Side-chain changes in a minibinder against a SWIM-type domain-containing protein

The binder covers a largely helical surface of a SWIM-type domain-containing protein from Actinomycetota, where acidic residues lie alongside aliphatic side chains and a tryptophan. It is a 71-residue minibinder that meets this surface with two helices. All structures and effects described here are computed, with designs compared by interface scores and none measured in the laboratory.

Target sequence: MTAADDPALAATYLWFERHSGWAPPDEDTLADWVADGVCRCPDDCLVATDGTCAHGLATWWRVLVDLEDGGPGARRTPTARPKKT

Starting binder sequence: SNPSSSARRMRLIRLLRRVIRKAKKKLRRLIRMLREAMAKGDSRRRIIELMIQIIEYKDLLEYLHRMLAAQ

Here is the predicted structure of the unmutated complex.
Amino acid sequence: MTAADDPALAATYLWFERHSGWAPPDEDTLADWVADGVCRCPDDCLVATDGTCAHGLATWWRVLVDLEDGGPGARRTPTARPKKT
Amino acid sequence: SNPSSSARRMRLIRLLRRVIRKAKKKLRRLIRMLREAMAKGDSRRRIIELMIQIIEYKDLLEYLHRMLAAQ
Repeated sequence: MTAADDPALAATYLWFERHSGWAPPDEDTLADWVADGVCRCPDDCLVATDGTCAHGLATWWRVLVDLEDGGPGARRTPTARPKKT
Repeated sequence: SNPSSSARRMRLIRLLRRVIRKAKKKLRRLIRMLREAMAKGDSRRRIIELMIQIIEYKDLLEYLHRMLAAQ
């Protein structure tokens, strides 16, 4: 459950590269979702806060937490080719 | 953790604390509702439904506290 978030997060970062017009939720919206035990993914599926949607994407909460831990760069060393899955 | 990243981590800590406060408030409300439902003799289904929601919020709070402790 913990350190094995790579596939969903990797898929989500790839999703960001393939799509435009997305924006993260504001902090108040995110806090309200998470306080209710849910969160949307970037493709707008509503699932458990720490979950993965049916399309394989991590929730916005998981993305936020991962970015504070260094994001895609923290999972890859070296980070010379960031577009790899 | 890296000192130069402390400001970003403090933002996450503040968000976690805010979410934990909100979830605790919802949990307290659910516990009050359960107490009142039991006192009124509400249906068994209603009481079980409230108990399940309380368990779900306790699990959420456990997760949030683990996330906070990891910071």

Each design makes one change to the running best, which is initially the starting binder.

K26R leaves predicted affinity about the same. On the binder's first helix, lysine and arginine both rest against target A35 and form a salt bridge with target D36, so either positive side chain appears to serve. Binder R8 gains contact with target E68, but K26 is retained.

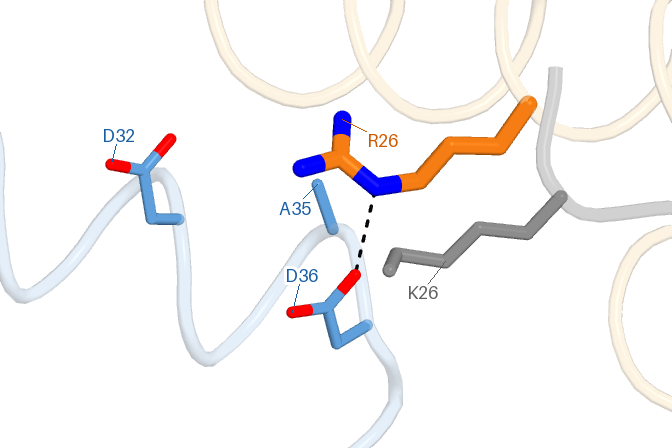
K26R is shown with target D32, A35 and D36, with the old side chain in gray, the new one in orange and target residues in blue. Each close-up shows one of several predicted models, with close polar atoms joined by dashes; the text follows the consensus of the predictions, so the two can differ.

R11Q gives a poorer predicted binder. R11, on the first helix, pairs with target E27, and the glutamine design cannot be placed reliably on the target. Losing a positive charge beside an acidic surface is a plausible cause.

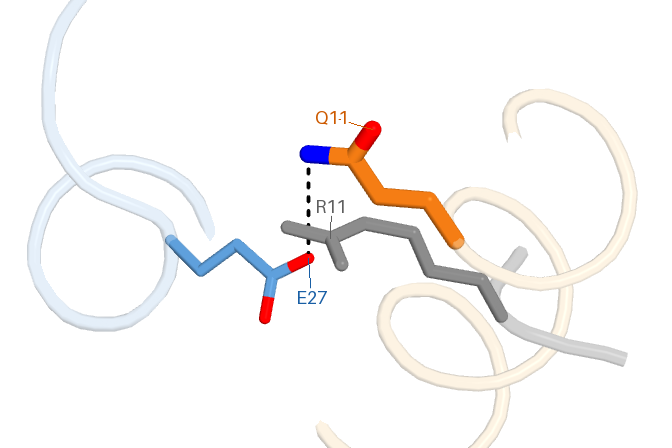
R11Q is shown with target E27.

With Y63N, predicted affinity falls. The tyrosine extends from the second helix to form a hydrogen bond with target W61. Asparagine is probably too short to replace it, although the binding geometry of this design is uncertain.

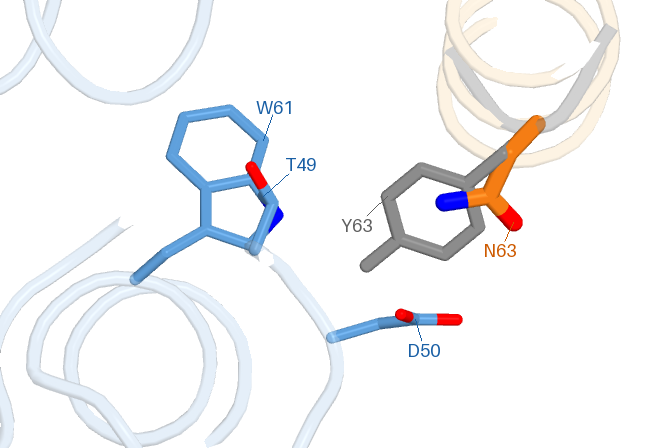
Y63N, laid onto the earlier design's pose, is shown with target T49, D50 and W61.

R11K is about level with the running best by the score. Lysine only grazes target E27, where arginine forms a salt bridge. Taken with the glutamine result, this suggests that positive charge here matters more than that particular pairing. R11 stays.

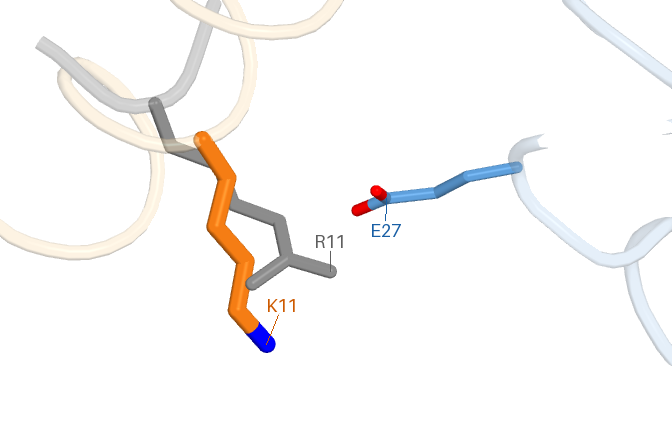
R11K is shown beside target E27.

Predicted affinity decreases with M67Y. The methionine, near the end of the second helix, lies against target V65. No dependable arrangement emerges for the tyrosine design, whose rigid ring may fit this nonpolar contact less readily than a flexible chain.

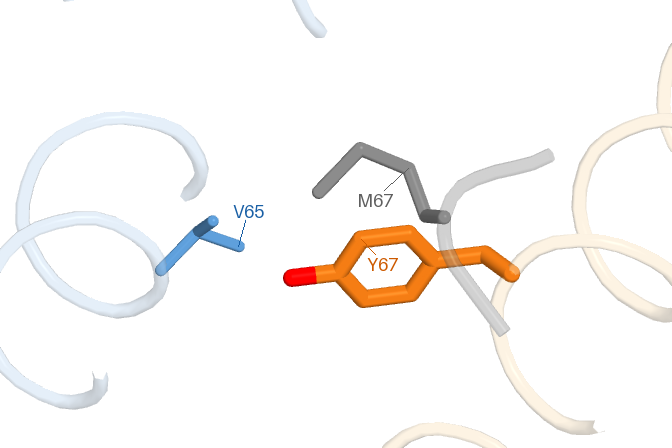
M67Y is shown with target V65.

L15Y is far inferior by the score. From the first helix, the leucine nestles among target L30, A31 and W61. A larger ring bearing a polar hydroxyl plausibly crowds this hydrophobic patch, though the modelled complex is too uncertain to show how.

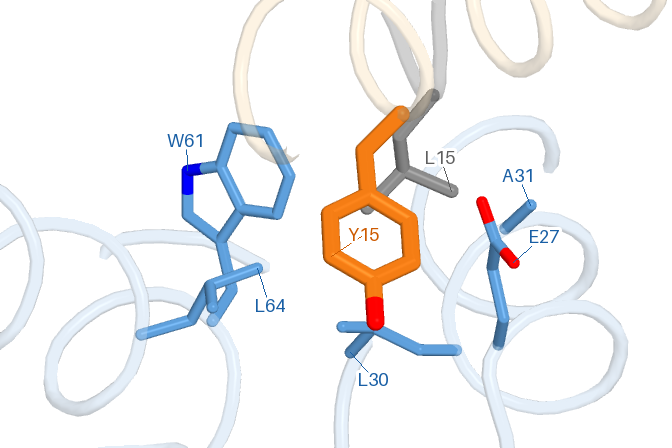
L15Y is shown with target E27, L30, A31, W61 and L64.

L16Y, one residue along, is a poorer predicted binder. L16 leans on the indole ring of target W61, and the tyrosine design has no well-defined placement. The space beside the tryptophan may suit a compact aliphatic group better.

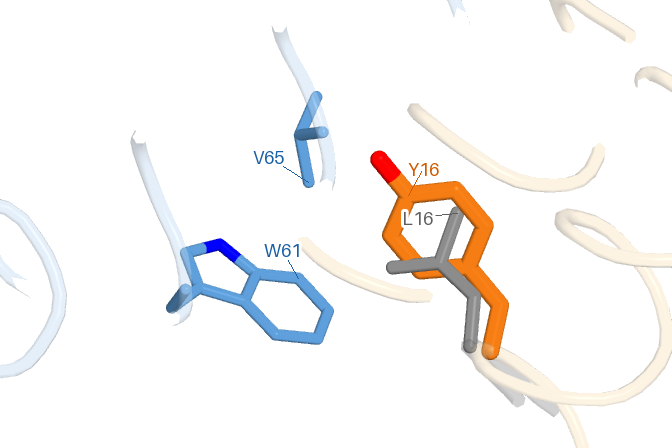
L16Y is shown near target W61 and V65.

Y63F is inferior by the score. Phenylalanine keeps the ring but lacks the hydroxyl, so its side chain cannot hydrogen-bond to target W61. Its contacts are unresolved, but the comparison suggests that the hydroxyl contributes.

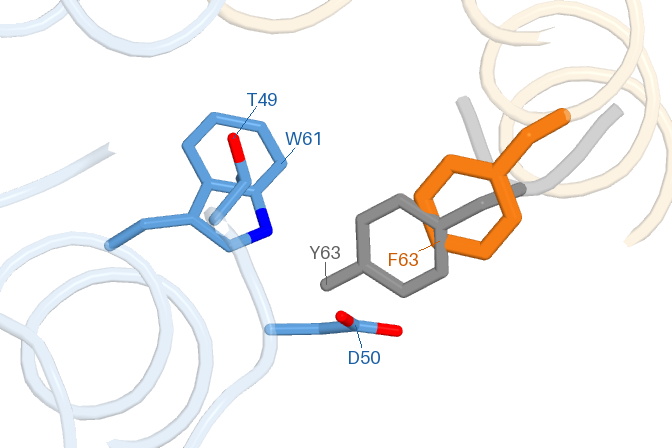
Y63F is shown with target T49, D50 and W61.

With L60F, predicted affinity decreases. This second-helix leucine covers target A35 and G37, small residues that leave the target backbone close to the binder. Phenylalanine may be too bulky there, although the design yields no trustworthy geometry to confirm it.

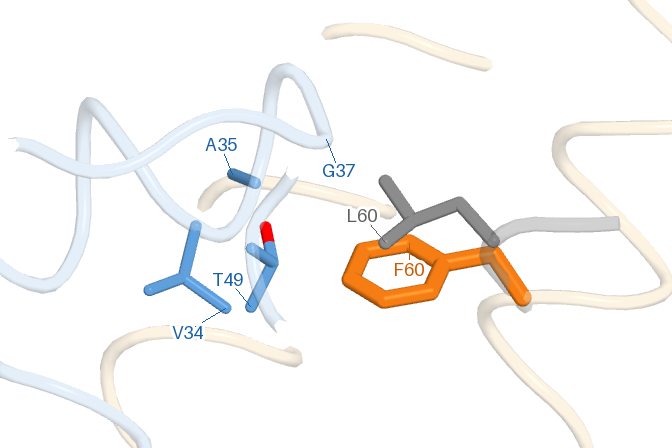
L60F is shown with target V34, A35, G37 and T49.

R18E makes little difference to predicted affinity. The first-helix arginine forms salt bridges with target E27 and D28, whereas glutamate makes no lasting contact. Binder K26 gains packing against target D36, which may compensate, but the contacts do not clearly explain why charge reversal is tolerated. R18 is kept.

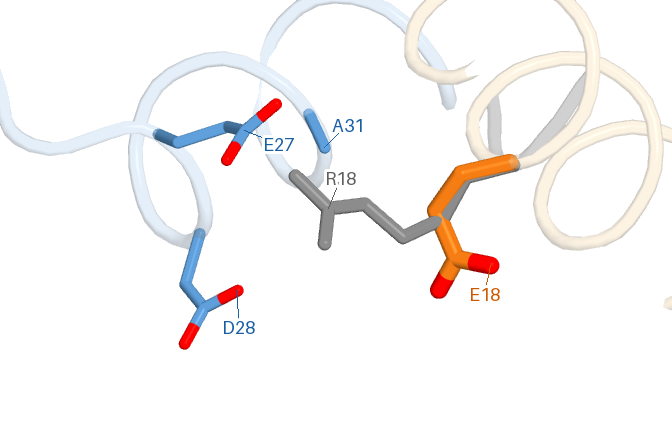
R18E is shown with target E27, D28 and A31.

Predicted affinity falls sharply with A23E. The alanine, on the first helix, only brushes target A35, and the glutamate design cannot be positioned with confidence. A longer, negative side chain probably lacks room and may be repelled by target D32 and D36.

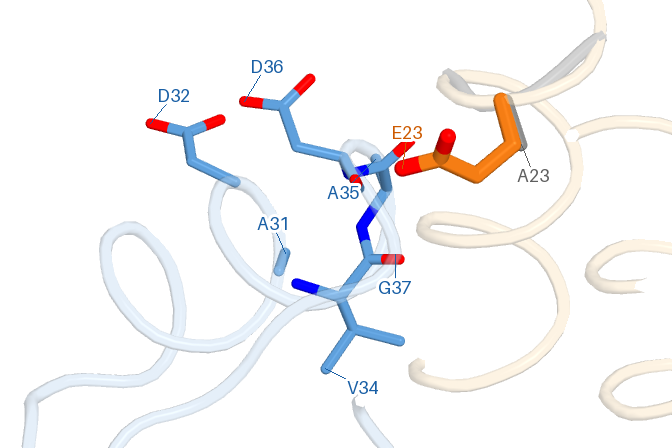
A23E, laid onto the earlier design's pose, is shown with target residues including D32, A35 and D36.

V19I is a far better predicted binder and becomes the running best. Isoleucine keeps the first-helix valine's contacts with target A31, V34 and A35 and also reaches target W61. Further packing appears between binder R8 and target E68, binder L12 and target W61, and binder K26 and target D36. The extra carbon seems to fill a hydrophobic gap and help seat the whole helix.

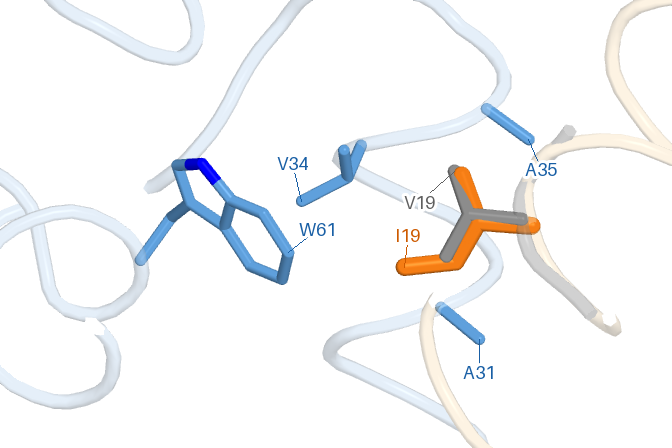
V19I is shown with target A31, V34, A35 and W61.

Y63K, made with I19 in place, is far inferior by the score. In the running best, the tyrosine lies against target D50 as well as hydrogen-bonding to target W61. Lysine holds neither contact, despite a charge that complements the aspartate. Binder R18 gains contact with target A31 and binder M67 with target W61, while binder K26 loses its packing against target D36. The gains apparently cannot replace the tyrosine.

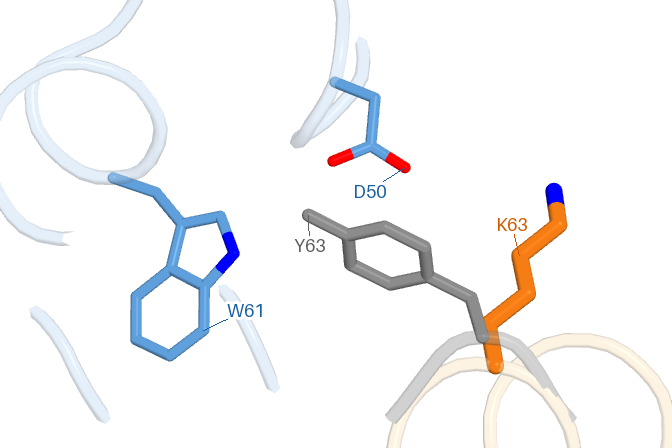
Y63K is shown with target D50 and W61.

With L12W, predicted affinity falls. The first-helix leucine touches target W61 and E68, and tryptophan extends this to target L64 and V65. Binder L64 and M67 also meet target W61. However, binder R8 loses its packing and salt bridge with target E68, and binder L60 leaves target G37. The large ring may shift the interface at a cost greater than its added contacts repay.

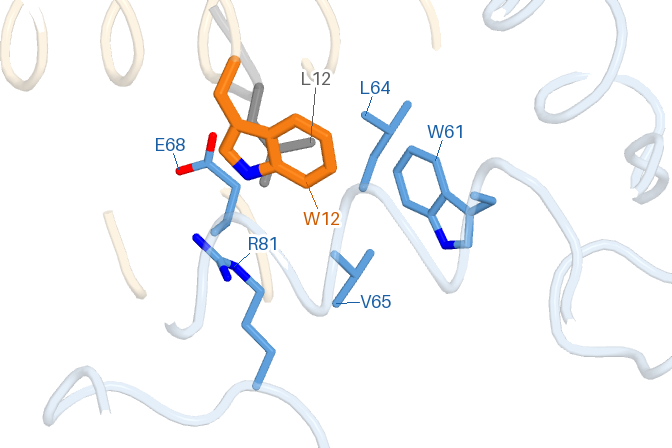
L12W is shown with target W61, L64, V65, E68 and R81.

R9K leaves predicted affinity essentially unchanged and is not carried forward. Either residue at this first-helix position makes a backbone hydrogen bond with target E68, which is consistent with the choice between the two side chains mattering little.

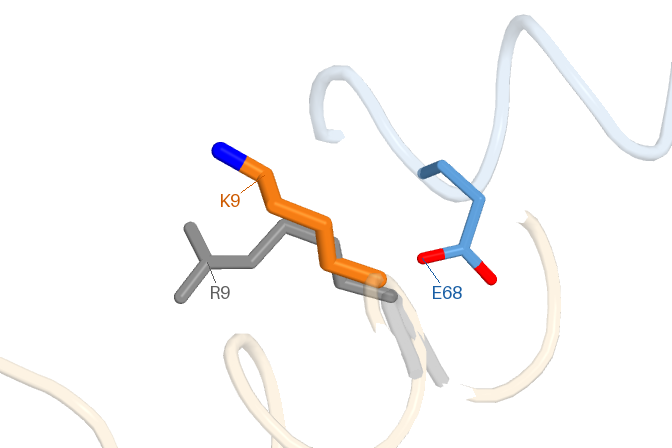
R9K is shown beside target E68.

Y63Q is a much poorer predicted binder. It removes the ring that rests on target D50 and the hydroxyl that bonds to target W61, and leaves the binding mode uncertain. Since asparagine, phenylalanine and lysine also fall short, the position appears to need ring and hydroxyl together.

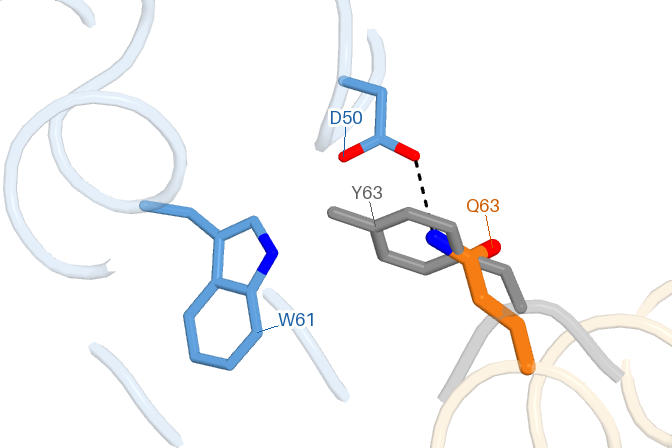
Y63Q is shown with target D50 and W61.

Predicted affinity rises with M51R, which joins V19I in the running best. Neither methionine nor arginine at this second-helix position is in steady contact with the target, so the contacts do not explain the gain. Longer-range attraction to the acidic surface is one possibility.

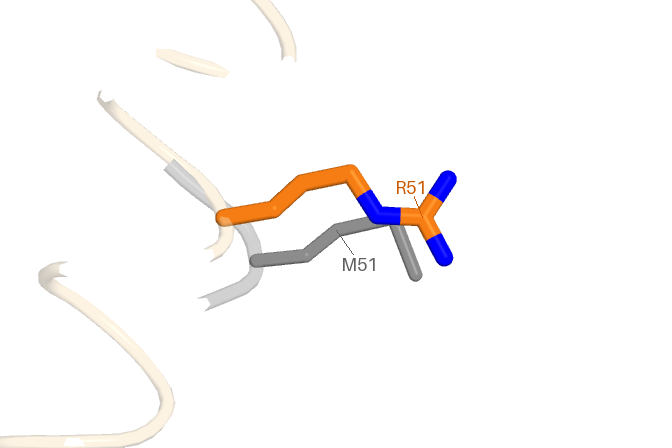
M51R is shown with no target residue close enough to be drawn.

L60N is superior by the score and is carried forward. Leucine only lies against target A35 and G37, whereas asparagine hydrogen-bonds to the backbone of target V34 and A35 while still touching G37. Binder A23 also settles against target A35. Together with the phenylalanine result, this suggests that the accessible backbone suits a small polar amide better than hydrophobic bulk.

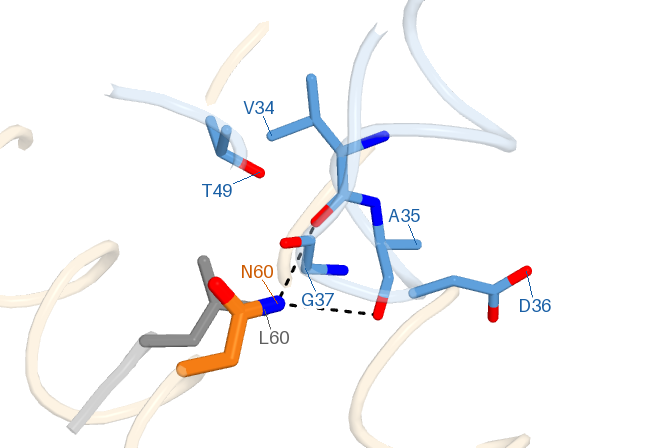
L60N is shown with target V34, A35, D36, G37 and T49.

The best design overall combines V19I, M51R and L60N. It is a far better predicted binder than the starting design, and its interface is modelled with confidence.

Final binder sequence: SNPSSSARRMRLIRLLRRIIRKAKKKLRRLIRMLREAMAKGDSRRRIIELRIQIIEYKDNLEYLHRMLAAQ

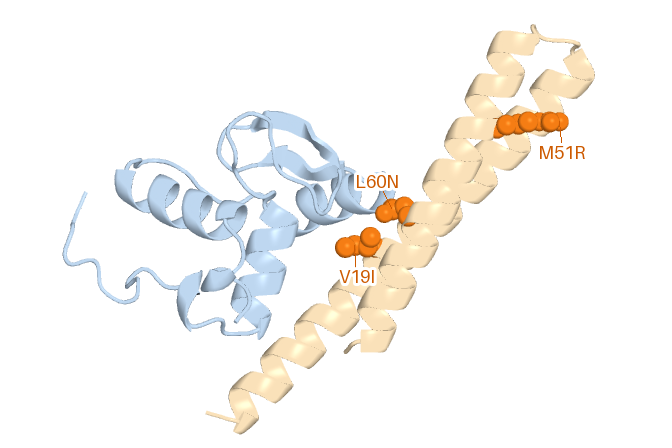
The whole final complex is shown with the target in pale blue, the binder in pale orange and the side chains that differ from the start as orange spheres.

Against this target, the predictions favor a closely fitted aliphatic center on the binder's first helix. Isoleucine at position 19 spans target A31, V34, A35 and W61, and leucines at 12 and 16 also meet that tryptophan. Leucine is preferred to tyrosine at binder position 15, which lies against target E27 in the final model, and alanine to glutamate at 23. On the second helix, they favor specific hydrogen bonds, from asparagine at 60 to the target backbone and from tyrosine at 63 to target W61, with methionine at 67 against target V65.

Around this center, the favored design sets positive side chains against acidic ones: binder K22 with target D32, binder K26 with target D36, and binder R11 with target E68 in the final model. Lysine and arginine score alike at binder positions 9, 11 and 26, position 18 tolerates charge reversal, and arginine is favored at 51 without direct contact. The predictions argue against the larger aromatic residues tried at binder positions 12, 15, 16, 60 and 67, glutamate at 23, neutral glutamine at 11, and giving up either the ring or the hydroxyl at 63.